# Mutating a nanobody against an Aspergillus cupin protein

The starting design is a 117-residue nanobody that rests all three binding loops on its target, an Aspergillus (S)-ureidoglycine aminohydrolase cupin domain-containing protein. Every structure and binding outcome here is computed rather than measured.

Target: MPFITLSSSTLHRIPHLEGAPSYVHFVDVFGTPKAAGVQDPLTGSLFYIEKTEDHQELRRYDYDEAGVILKGTLVIEDESGKTATLEKGDTFFIERGSRIRFTTPDFGIAFKGASRWKRVSKL

Starting nanobody: DVQLVESGGGVVQPGGSLRLSCVASGYDVSDYESGWYRQAPGKEREKVAHIYGDGYIDYADSAKGRFTISRDESKNTVYLQMNSLRPEDTAAYYCRASAYNGYFSYWGQGTLVTVSS

Numbering is sequential along each chain, not by an antibody scheme. CDR1 meets target Lys34, while CDR2 forms salt bridges with target Arg60 and Arg99. CDR3 lays aromatic rings against target Leu17, Val24, Phe26 and Phe47, and its backbone hydrogen-bonds to target Arg59.

Each trial mutates the parent sequence, meaning the best nanobody so far.

## Trial 1: Phe54, Leu56 and Glu102

With phenylalanine in place of Asp54, leucine in place of Tyr56 and glutamate in place of Gly102, the variant is predicted to bind far worse than the parent sequence. The old residues touch target Arg59, Arg60 and Asp62. No reliable pose emerges to show which change matters.

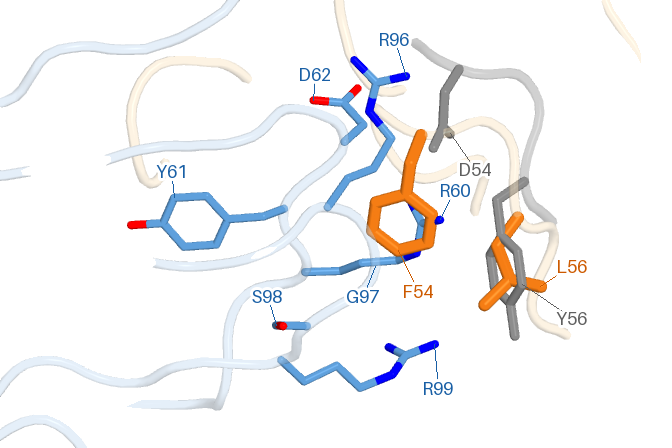
Phe54 and Leu56 overlaid on the earlier pose near target Arg60 and Asp62, with old side chains gray, new ones orange and target residues blue. Dashes in these pictures mark polar contacts in a single prediction; a bond that most other predictions lack is treated as absent in the text.

## Trial 2: Asn30

With asparagine in place of Ser30, modelled engagement stays about the same. The hydrogen bond to target Lys34 disappears, which suggests it is dispensable. The parent sequence keeps serine.

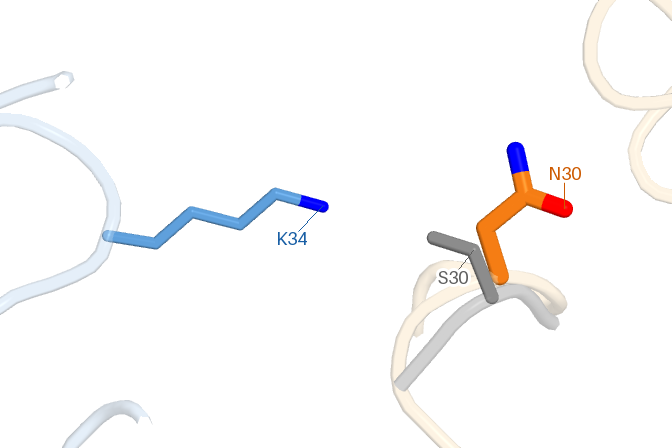
Asparagine in place of Ser30, near target Lys34.

## Trial 3: Gln52

Glutamine in place of Tyr52 underperforms the parent sequence in the prediction. Tyrosine lies against target Arg60, and glutamine adds hydrogen bonds there. Other bonds appear too, but the binder loses Asp58's salt bridge to target Arg99 and Gly102's backbone bond to target Arg59, which may outweigh the gains.

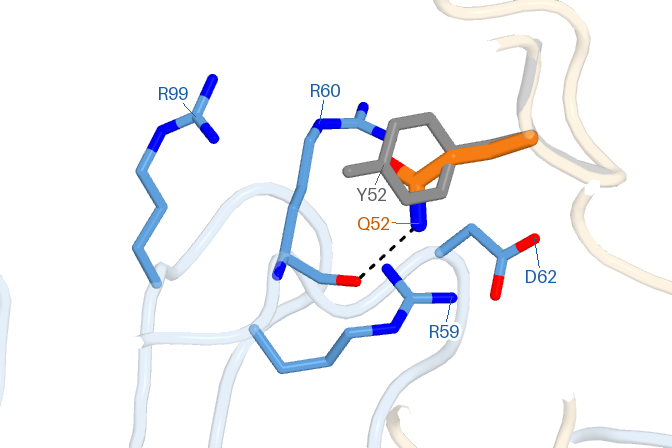
Glutamine in place of Tyr52, near target Arg60 and Asp62.

## Trial 4: Gly28, Thr54 and Thr101

Glycine in place of Asp28, with threonine in place of both Asp54 and Asn101, leaves the predicted hold far looser. No dependable pose remains. Removing the aspartates' salt bridges to target Lys34 and Arg60 could contribute, as could disturbing Asn101's bond to target Tyr63.

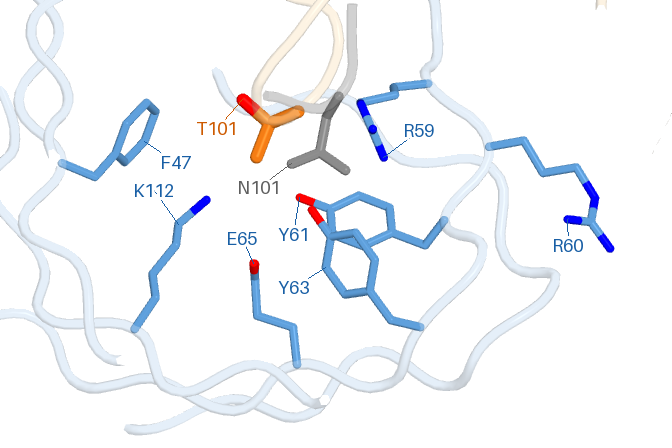
Threonine in place of Asn101, near target Arg59, Tyr61 and Tyr63.

## Trial 5: Lys54 and Lys101

With lysine in place of both Asp54 and Asn101, the nanobody is expected to bind far less tightly. Its placement is uncertain, but repulsion from target Arg59 and Arg60 is a plausible cause.

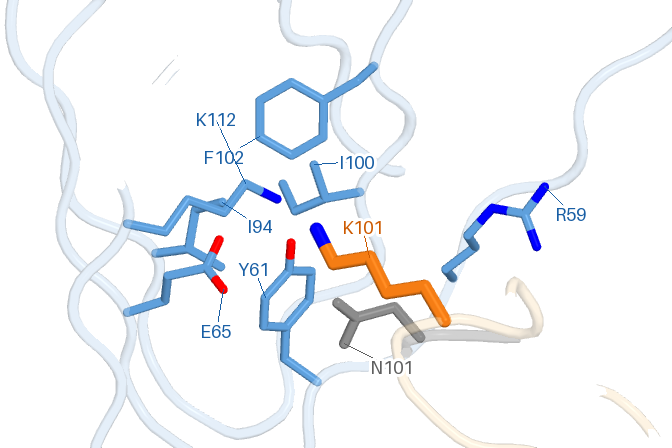
Lysine in place of Asn101, overlaid on the earlier pose near target Arg59 and Tyr61.

## Trial 6: Asp56

Aspartate in place of Tyr56 harms predicted binding. It keeps contact with target Arg60 and even adds a salt bridge. A broad ring may suit this arginine better than a charge that must shed water to pair with it.

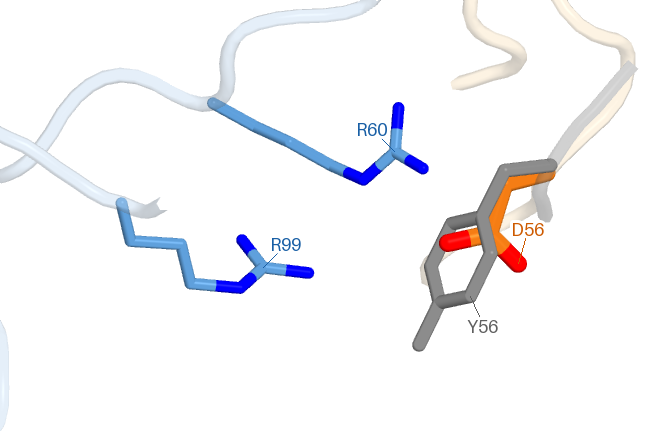
Aspartate in place of Tyr56, near target Arg60 and Arg99.

## Trial 7: Pro103

According to the prediction, proline in place of Tyr103 makes binding far worse. The ring that meets target Val24, Phe47 and Arg59 is gone, and no trustworthy pose results. Proline may also distort the loop.

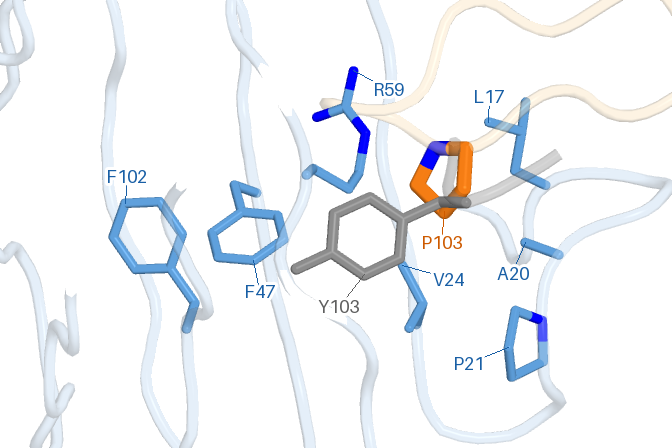
Proline in place of Tyr103, near target Val24, Phe47 and Arg59.

## Trial 8: Ile103

Modelled engagement wanes with isoleucine in place of Tyr103. Isoleucine keeps target Val24 and Phe47 and adds Leu17, but loses Arg59. Hydrophobicity alone seems insufficient here.

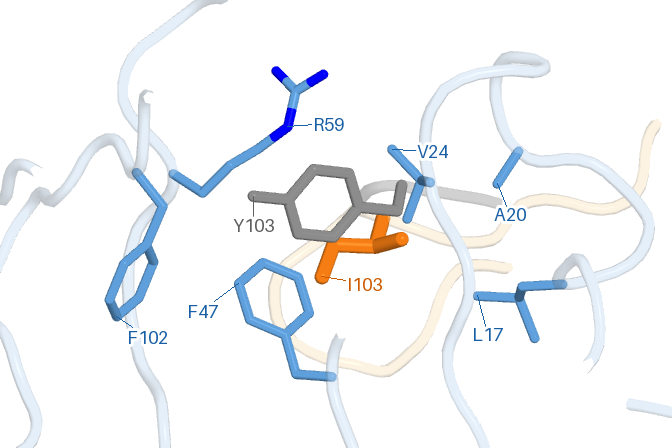
Isoleucine in place of Tyr103, near target Leu17, Val24 and Phe47.

## Trial 9: Thr28, Asn100 and Lys102

Threonine in place of Asp28, asparagine in place of Tyr100 and lysine in place of Gly102 give a binder predicted to fall far short of the parent sequence. The pose is unresolved. Possible causes include losing the salt bridge to target Lys34, losing the ring on target Leu17 and Phe26, and crowding target Arg59.

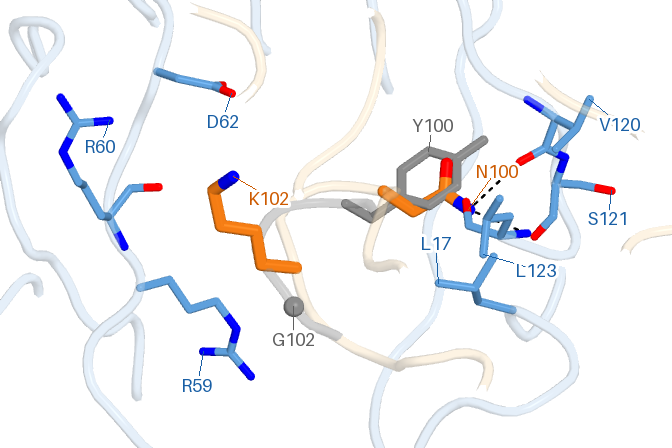
The new Asn100 and Lys102, near target Leu17, Arg59 and Arg60.

## Trial 10: Asp99

Aspartate in place of Ala99 leaves the predicted hold tighter. Alanine simply touches target Arg119, whereas aspartate adds a salt bridge to it and reaches target Leu123. The charge pairing probably explains the gain, and this variant becomes the parent sequence.

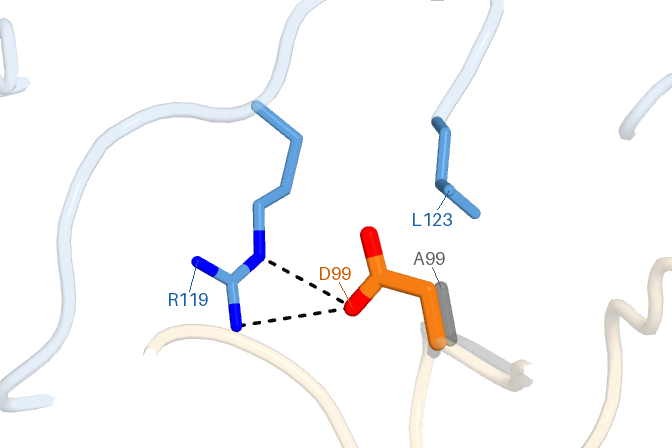
Aspartate in place of Ala99, near target Arg119 and Leu123.

## Trial 11: Phe32, Leu52 and Asp53

With phenylalanine in place of Tyr32, leucine in place of Tyr52 and aspartate in place of Gly53, binding is expected to be far weaker. No convincing pose forms. Gly53's backbone bonds to target Asp62, so an acid there may be repelled, though losing the ring on target Arg60 could also matter.

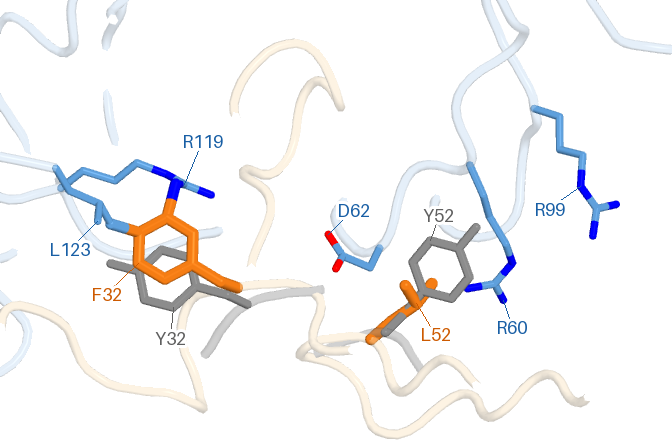
The new Phe32 and Leu52, with target Arg60, Asp62 and Arg119.

## Trial 12: Leu99 and Phe103

Leucine in place of Asp99, with phenylalanine in place of Tyr103, is very harmful to predicted binding. Leucine cannot form the salt bridge to target Arg119, and phenylalanine lacks tyrosine's hydroxyl. The pose is uncertain, and the two effects cannot be separated.

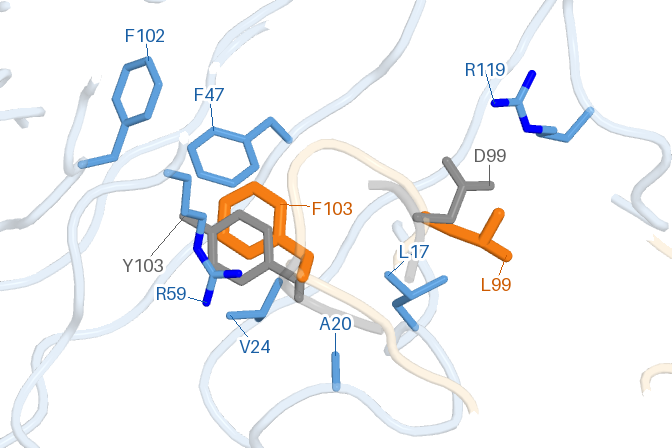
The new Leu99 and Phe103, with target Val24, Phe47 and Arg119.

## Trial 13: Arg100, Arg104 and Glu106

With arginine in place of both Tyr100 and Phe104, and glutamate in place of Tyr106, the variant is predicted to bind much like the parent sequence. Arg100 trades packing on target Leu17 and Phe26 for a salt bridge to target Asp62. Arg104 preserves phenylalanine's contacts, while Glu106 lets go of the target. Gains and losses may cancel, and none of these mutations is kept.

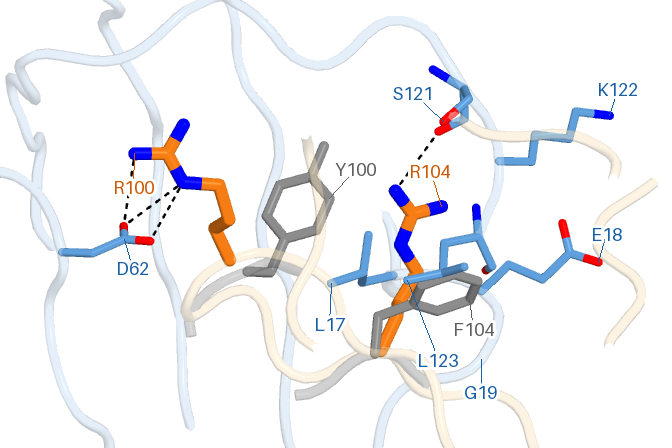
The new Arg100 and Arg104, with target Leu17, Glu18 and Asp62.

## Trial 14: Trp103 and Val104

Modelled engagement strengthens with tryptophan in place of Tyr103 and valine in place of Phe104. On the target, tryptophan keeps Val24 and Arg59 and exchanges Phe26 and Phe47 for Pro21, Tyr23 and Ile49. Valine still touches target Leu17 and Gly19. The larger ring may fill this patch better, but the credit belongs to the pair, and both join the parent sequence.

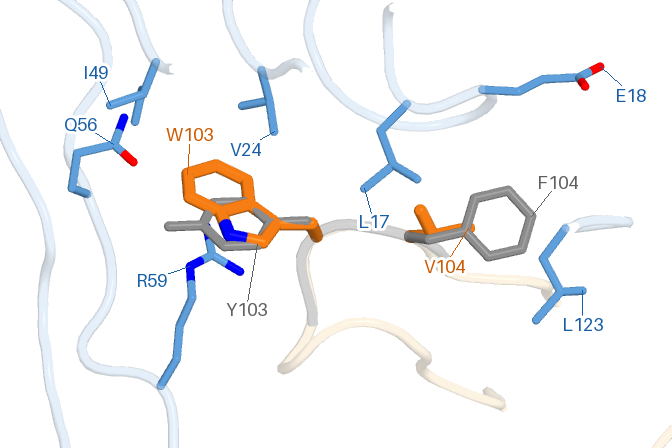
The new Trp103 and Val104, with target Leu17, Val24, Ile49 and Arg59.

## Trial 15: Arg27, Thr53 and Glu58

Arginine in place of Tyr27, threonine in place of Gly53 and glutamate in place of Asp58 together outperform the parent sequence in the prediction. Thr53 keeps the backbone bond to target Asp62 and adds a side-chain hydrogen bond, a possible source of the gain. Glu58 maintains the salt bridge to target Arg99, and position 27 makes no lasting contact before or after. All three carry forward.

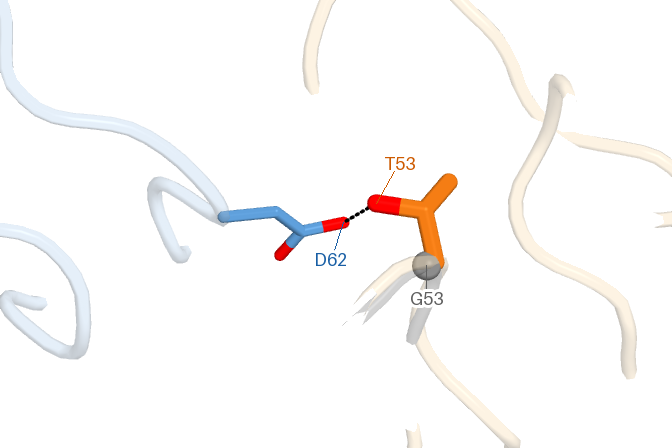
Threonine in place of Gly53, near target Asp62.

## Trial 16: Gln52, His56 and Glu103

Glutamine in place of Tyr52, histidine in place of Tyr56 and glutamate in place of Trp103 leave the computed hold far looser. Gln52 and His56 still meet target Arg60, but Glu103 only grazes the largely nonpolar patch, and Gly102 loses its bond to target Arg59. Lost packing probably contributes.

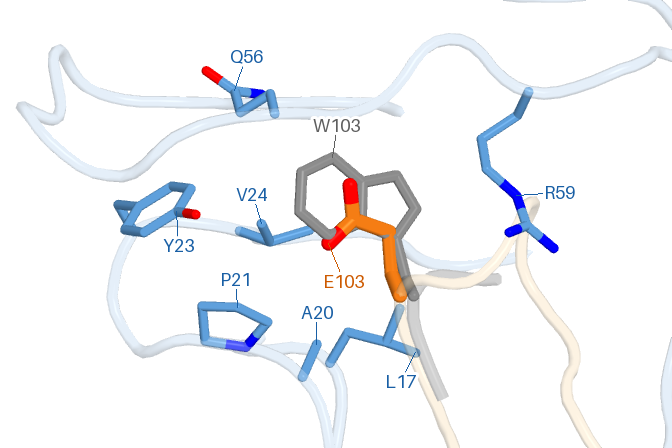
Glutamate in place of Trp103, near target Pro21, Val24 and Arg59.

## Trial 17: Asn54, His56 and Pro101

With asparagine in place of Asp54, histidine in place of Tyr56 and proline in place of Asn101, the nanobody is expected to bind far less tightly. Position 54 loses its salt bridge to target Arg60, position 101 its hydrogen bonds to target Arg60 and Tyr63, and Gly102 its bond to target Arg59. The remaining packing apparently cannot compensate.

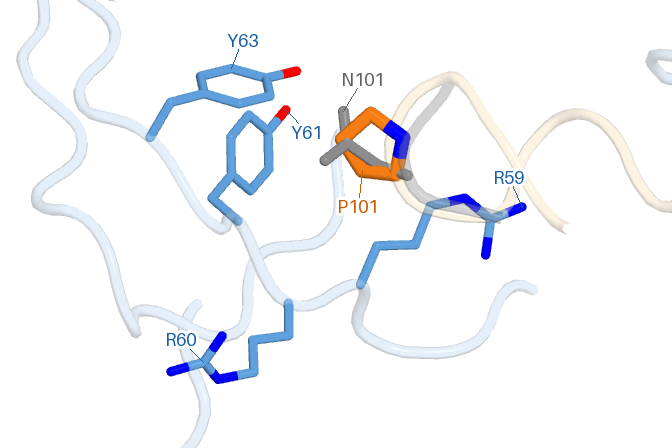
Proline in place of Asn101, near target Arg59, Tyr61 and Tyr63.

## The resulting nanobody

The best design comes from trial 15 and carries Arg27, Thr53, Glu58, Asp99, Trp103 and Val104. It is predicted to bind far better than the start, with moderate confidence in the modelled interface.

Final sequence: DVQLVESGGGVVQPGGSLRLSCVASGRDVSDYESGWYRQAPGKEREKVAHIYTDGYIEYADSAKGRFTISRDESKNTVYLQMNSLRPEDTAAYYCRASDYNGWVSYWGQGTLVTVSS

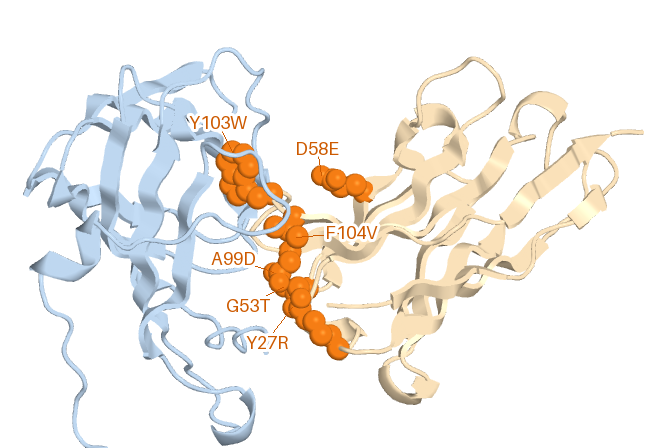
The whole final complex, with the target pale blue, the binder pale orange and the mutated side chains as orange spheres.

## What this target wants

The predictions favor acidic binder residues facing the target's positive charges: position 99 at Arg119 most clearly, with 54 at Arg60, 58 at Arg99, and 28 and 31 at Lys34. They also favor aromatic rings, namely tyrosines at 52 and 56 against target Arg60, and tryptophan at 103, tested alongside Val104, between target Val24 and Arg59.

The preferred binder keeps Asn101 and Gly102 bonded to the target strand around Arg59 and offers Thr53's hydroxyl to target Asp62, although the evidence for these comes from combined mutations. Binder positions 30, 100, 104 and 106 appear more tolerant.

The predictions argue against nonaromatic residues at 103, paired lysines at 54 and 101, and giving up the tyrosine at 52 or 56 just to gain a polar contact.